# Reading a Nanobody Interface, Swap by Swap

The target is molybdopterin-guanine dinucleotide biosynthesis protein B from Bacillaceae.

Target sequence: MGVILEIIQVAGFSNSGKTTLIENIVKSLKELNKSVSVIKHHGHENRLVALDAGKDSAKFRDAGATGTTVVAGNTIQMHFDQEKSWSVSDALRFQQFLNIDVVIIEGFKQEPFPKVVIVRREEDVQLLQQLKNIQVIIVWNNIKLQGNFGVPIFVIDEFDEFFEWLMNNWLEINRNKKEVEE

Starting nanobody, both chains being numbered sequentially: QVQLVESGGGLVQPGGSLRLSCAASGSTFKFARKGWYRQAPGKQRELVAHIGITGRTNYADSVKGRFTISRDNAKNTVYLQMNSLKPEDTAVYYCNERRYLPNSMGNRGPRVKSSWGQGTQVTVSS

Folding the sequences together gives this model.
């Protein structure tokens, strides 16, 4: 049945700090010798710009190939187009044979994966009522939330505290958390 | 329930070295910040070094370059290698384990829970 994949979705409006948070998570997981991949949604009205324009791989697709796979040592680059839209589930399936410890999903707000929600501005608070499966909330310093949200809340500047919580309570490494929660 | 036990203290001549160990037993967070503090007679307890869950370290200015903190997560142990010891380093050295407990009640930030050992005496004297 394969390795149990840990999934972290990071949701928030544009410029809420998703990219910076994800970069910090990746760096910290790498320091713990965990492999990480990131799935990002590109807006549906803008076609994804091919990074290999003018190269042989692009010429093969221009000639009609459904996709290309280019291998150079320890690097693999894949580009596939299909008539049906790719789903997040499809992207996750590409991860399975790679033995990735953690997959981070940036965006895809309406997907039901366990997620971090970042609130930078007052209008972002609406996401807390709209989104499903929120595990933790990260707020910018100017944001005051009132009431009990039932999940942990961190300030954006508290990355180390958030990451410690993440490792002890969310990721598969936390399978020993019952030993420390007495 | 967490018990922290320091060892490795003692009497040493100036310029000498000691290695302190702190073993944790009972329920501990696997991913908790660990550190060493010290307290000389008549003074307040002061930070010596911290080590975070990914291995990032922080040292007091007075010990930089002479002391090295490290951790062995498999043994649930934190170490302090103390080189080039000076009479000013004479103190009781305390092991610390610190965790942040998140808060779900608005933007209040996390609470800190610390556990302390009983201390080990380090004396630097000729």
């Amino acid at each position: 049945m394969g390795v149990i994949l840990e999934i972290i979705q990071v949701a928030g409006f544009s410029n809420s700090g998703k990219t910076t948070l994800i970069e910090n998570i990746v760096k910290s997981l790498k320091e713990l010798n965990k492999s990480v991949s990131v799935i990002k949604h590109h807006g549906h009205e803008n076609r994804l710009v091919a990074l290999d324009a003018g190269k042989d791989s692009a010429k093969f697709r221009d000639a009609g190939a459904t996709g290309t796979t280019v291998v150079a040592g320890n690097t693999i680059q894949m580009h596939f187009d299909q008539e049906k839209s790719w789903s997040v589930s499809d992207a996750l399936r590409f991860q399975q044979f790679l033995n990735i410890d953690v997959v981070i999903i940036e965006g895809f707000k309406q997907e039901p994966f366990p997620k971090v929600v970042i609130v930078r501005r007052e209008e972002d608070v609406q996401l807390l009522q709209q989104l499903k499966n929120i595990q933790v909330i990260i707020v910018w310093n100017n944001i005051k939330l009132q009431g009990n949200f039932g999940v942990p809340i961190f300030v954006i500047d508290e990355f180390d505290e958030f990451f410690e919580w993440l490792m002890n309570n969310w990721l598969e490494i936390n399978r020993n958390k019952k030993e420390v929660e007495e | 329930q967490v018990q922290l036990v320091e060892s490795g203290g003692g009497l040493v001549q100036p310029g000498g070295s000691l290695r302190l160990s702190c073993a944790a037993s009972g329920s501990t967070f696997k991913f908790a910040r660990k550190g060493w503090y010290r307290q000389a007679p008549g003074k307040q307890r002061e930070l010596v070094a911290h080590i975070g869950i990914t291995g990032r370290t922080n040292y007091a200015d007075s010990v930089k370059g002479r002391f090295t903190i490290s951790r062995d997560n498999a043994k649930n142990t934190v170490y302090l290698q103390m080189n080039s010891l000076k009479p000013e380093d004479t103190a009781v050295y305390y092991c610390n384990e610190r965790r942040y407990l998140p808060n779900s009640m608005g933007n209040r930030g996390p609470r800190v829970k610390s556990s302390w050992g009983q201390g080990t005496q380090v004396t630097v004297s000729s």

All structures and binding effects here are computed predictions, not measurements.

## CDR1 and its partners

Does T28→N/F31→L/R108→G tighten or loosen the modelled complex? Neither; it ranks about level with the starting design, which remains the baseline. In CDR1, the smaller L31 keeps packing on target M167 and hydrogen-bonding to N168 through the backbone, but loses L32. The pose shifts, and new salt bridges from binder R33 to target E161 and E164 may compensate.

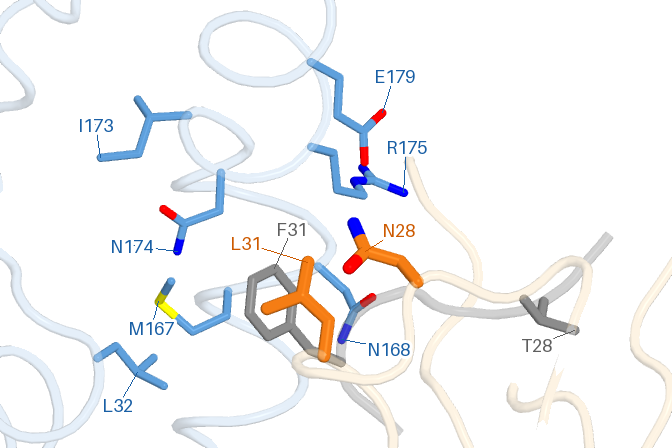
F31→L and T28→N near target L32, M167 and N168, with old side chains gray, new ones orange and target residues blue. Dashes in these pictures mark polar contacts in a single prediction; a bond that most other predictions lack is treated as absent in the text.

Does K30→R/F31→L/M105→R leave predicted binding intact? No, it impairs it. L31 retains only the backbone bond to target N168, and R30 finds no steady partner. In CDR3, R105 gives up methionine's packing on target G147 and N148, while neighboring S104 loses its hydrogen bonds to that loop.

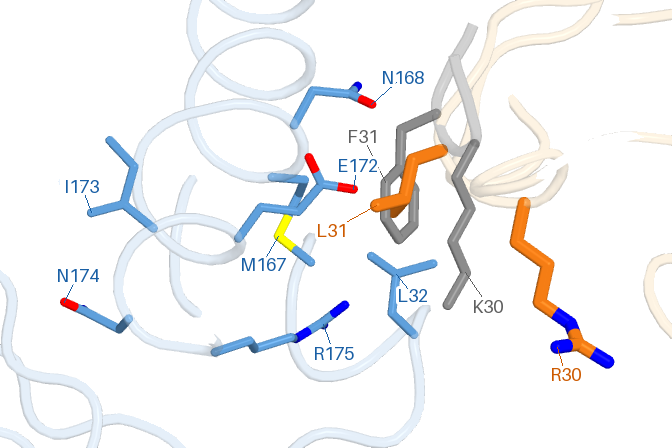
F31→L and K30→R near target L32, M167 and N168.

Is the S27→Y/F31→T/T54→N candidate predicted to bind worse than the baseline? Yes, far worse, with no reliable placement on the target. Binder F31 and CDR2's T54 both originally touch target L32, so a smaller residue at 31 and a more polar one at 54 may weaken a shared hydrophobic patch.

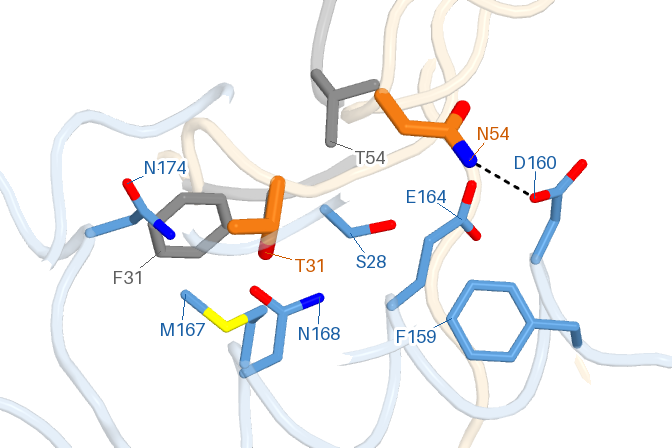
F31→T and T54→N near target S28, M167 and N168.

Does F31→Y/R56→K/N103→D improve predicted binding, or is it a liability? It's a liability. Y31 preserves most of phenylalanine's contacts, and K56 switches the salt bridge from target E31 to D160. D103, however, loses the backbone bond to target I153, and binder P102 leaves P152 and F154. A loosened CDR3 is a plausible cause.

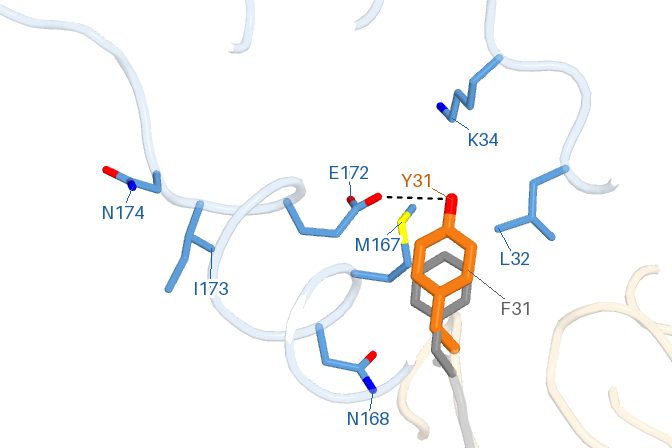
F31→Y near target L32, M167 and N168.

## The loops along the target's helices and strand

Does R56→N/Y100→K/S104→K compromise modelled recognition of the target? Yes, severely; no convincing pose emerges. The swaps remove the charge that pairs with target E31, the ring resting on E161, and the small serine that hydrogen-bonds to N148. Any of these could matter.

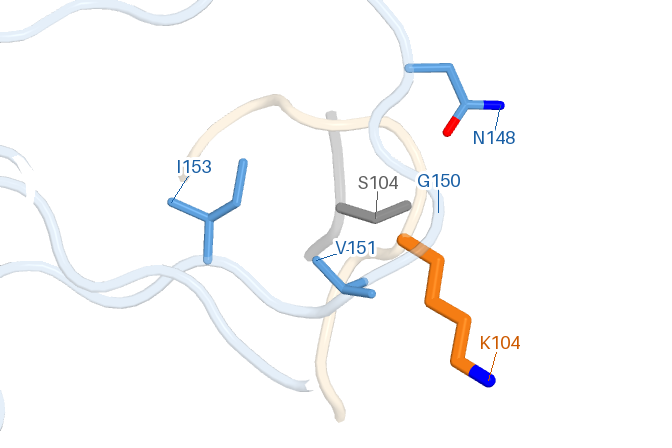
S104→K near target N148, G150 and V151.

In the model, does T28→I/F31→L/N107→V tighten or loosen the complex? It loosens it. Binder I28 and V107 make no steady contact, L31 loses phenylalanine's packing, and P102 slips off target P152 and F154. Binder R33 again gains salt bridges, so those alone do not ensure improvement.

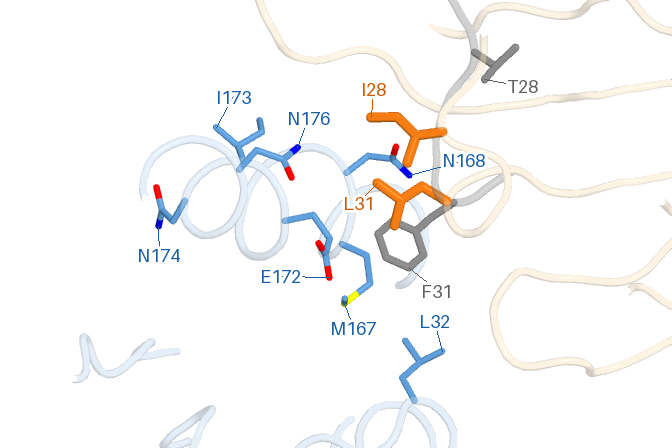
F31→L and T28→I near target L32, M167 and N168.

Does F31→D/Y100→F/M105→G leave predicted binding intact? No, it impairs it greatly, leaving the pose uncertain. Aspartate puts a charge where F31 meets hydrophobic target L32 and M167, and glycine removes the side chain lying against G147 and N148. Both look more disruptive than losing tyrosine's hydroxyl, though none is tested alone.

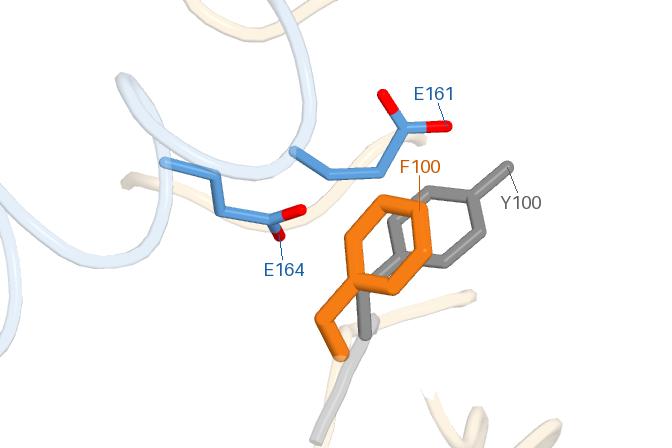
Y100→F, laid onto the earlier design's pose, beside target E161 and E164.

Is F29→L/R56→I/N107→F expected to bind worse than the baseline? Yes, much worse, without a dependable pose. The binder gives up the ring touching target N168 and the arginine paired with E31, and adds bulk where N107 only grazes L145. The culprit is unresolved.

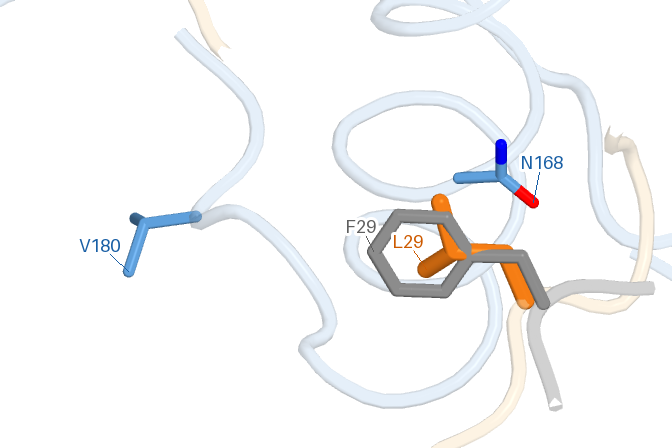
F29→L near target N168 and V180.

## CDR3 and its surroundings

Does R98→M/G106→P/R108→G improve predicted binding, or is it a liability? It improves binding and becomes the baseline. M98 makes no steady contact and P106 loses glycine's backbone bond to target G147, but G108 now pairs with the backbone of strand residue I153. In the shifted pose, binder R33 bridges to target E161 and E164, and Y100 also packs on E164, W165 and N168. R108→G forms no such bond in the first candidate, suggesting that the combination reshapes the loop.

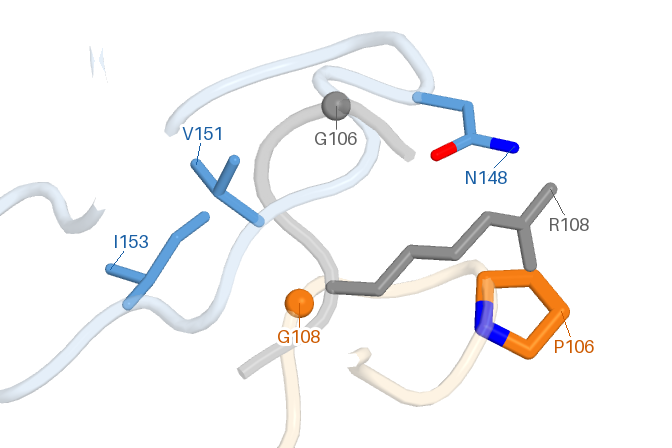
G106→P and R108→G near target N148, V151 and I153, with the old binder laid onto the new pose.

Does Y100→L/P106→V/G108→Y compromise predicted recognition? Yes, badly; the model cannot place this candidate with confidence. Leucine lacks the flat ring that spreads across target E161, E164 and W165. Replacing rigid proline and flexible glycine may also disturb the loop shape that reaches target I153.

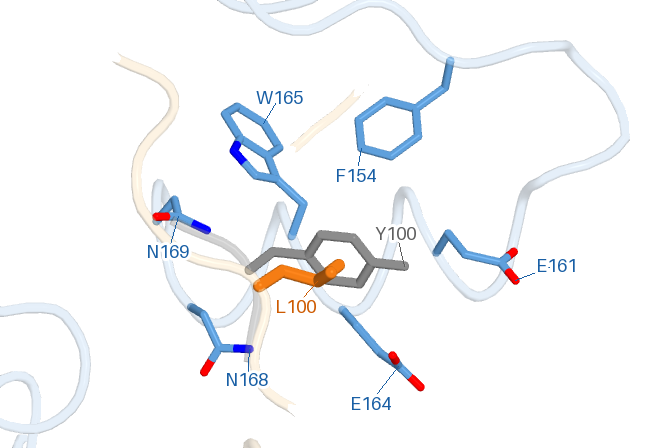
Y100→L near target E161, E164 and W165.

Does F31→L/G52→T/Y100→F tighten or loosen the modelled complex? It tightens it, and all three swaps carry forward. In CDR2, T52 packs on target E164, which glycine only brushes, and neighboring I53 gains a backbone hydrogen bond to it. F100 keeps most of the ring's packing and adds a backbone bond to target N169, while L31 touches L32. Since F31→L and Y100→F also appear in weaker candidates, T52 is a tempting but unproven explanation.

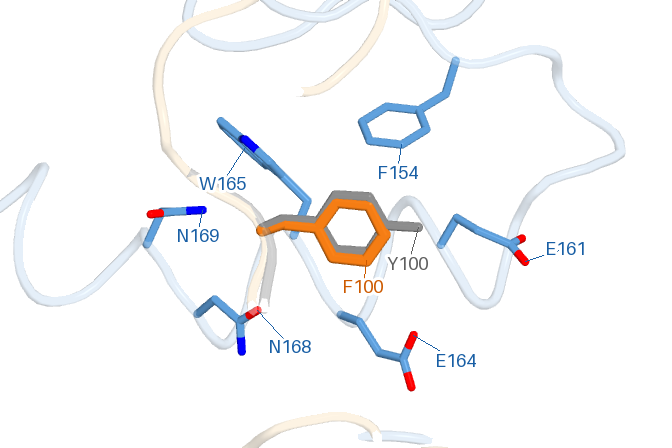
Y100→F near target E161, E164, W165 and N169.

Does T28→N/R99→I/P102→K leave predicted binding intact? Yes, and it improves it, giving a new baseline. Binder N28 stays clear of the target, and I99, like the arginine, only skims N168. P102 simply packs on target N169, whereas K102 also reaches I173 and makes backbone hydrogen bonds to W165 and N169. Lysine's length and its backbone NH, which proline lacks, probably help.

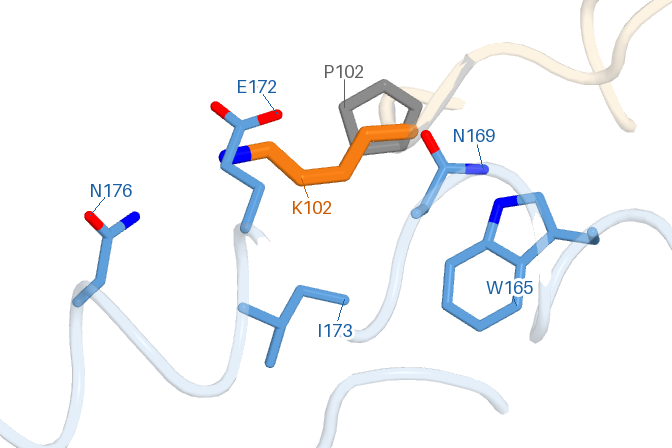
P102→K near target W165, N169 and I173.

## Around target E161 and E164

Is L31→Y/F100→Q/S104→I predicted to bind worse than the baseline? Yes, far worse, although Y31 adds packing on target L32, M167 and E172. Q100 loses contact with target E161 and the backbone bond to N168, and I104 cannot supply serine's hydrogen bond to the V151 backbone. Binder T52 also leaves E164. These losses apparently outweigh the extra packing.

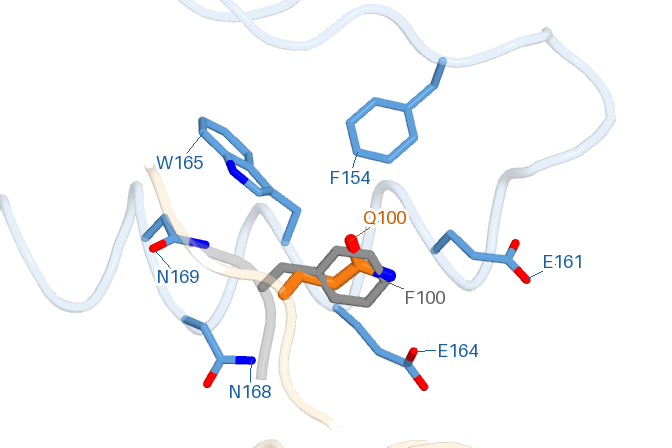
F100→Q near target E161, E164, W165 and N168.

Does I53→R/F100→H/S104→E improve predicted binding, or is it a liability? It's a major liability, with no trustworthy pose. Arginine brings charge to a site lined by hydrophobic target F163 and M167, and histidine offers W165 a smaller, more polar ring. Glutamate cannot normally donate serine's hydrogen bond. Each mismatch could contribute.

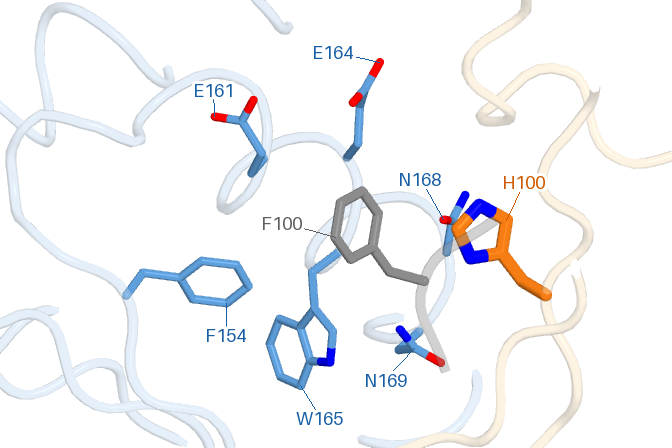
F100→H, laid onto the earlier design's pose, near target E161, E164 and W165.

Does T52→Y/P106→L/N107→E compromise modelled recognition? Yes, recognition suffers, so the baseline stands. Y52 adds contact with target E161, but the pose shifts: binder R33 loses its salt bridge to E161, and T54 leaves S28 and L32 for D160. The larger ring may displace its neighbors, while L106 and E107 lose even their predecessors' faint contacts.

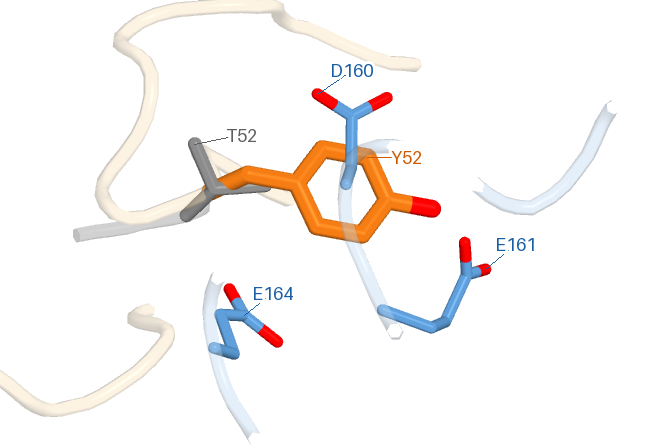
T52→Y near target D160, E161 and E164.

## What the target asks of a binder

The best design combines R98→M/G106→P/R108→G, F31→L/G52→T/Y100→F and T28→N/R99→I/P102→K. It has a confidently modelled interface and is predicted to bind far better than the start.

Final sequence: QVQLVESGGGLVQPGGSLRLSCAASGSNFKLARKGWYRQAPGKQRELVAHITITGRTNYADSVKGRFTISRDNAKNTVYLQMNSLKPEDTAVYYCNEMIFLKNSMPNGGPRVKSSWGQGTQVTVSS

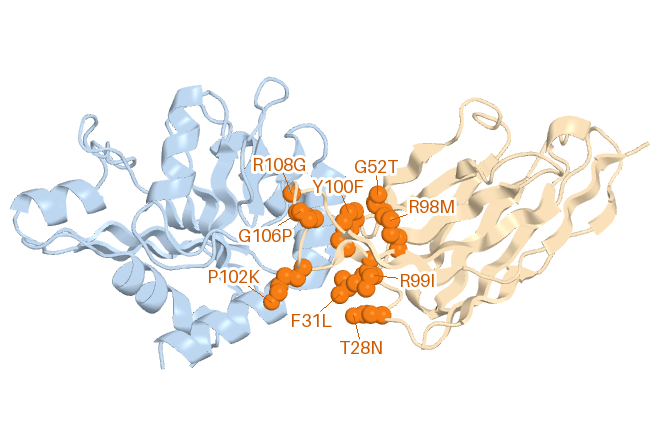
The final complex, with the target pale blue, the binder pale orange and side chains that differ from the start as orange spheres.

Because swaps come in groups, single-position preferences remain inferences. The predictions favor positive charge at binder 33 and 56, facing the acidic helix residues D160, E161 and E164. Beside them, compact T52 and T54 flank hydrophobic I53, which rests on target F163 and M167. Binder 31 tolerates leucine or phenylalanine and bonds to target N168 through its backbone.

In CDR3, they favor phenylalanine or tyrosine at 100 against target W165, and lysine at 102 reaching N169 and I173. A small hydrogen-bond donor at 104 suits target V151, while glycine at 108, accompanied by P106, meets the I153 backbone.

The model argues against small polar or charged residues at binder 31, charge at 53, loss of the positive charge at 56, aliphatic or polar replacements at 100, and added bulk at 104 or 108. Extra contacts at 31 or 52 offer no predicted gain when established ones are lost elsewhere.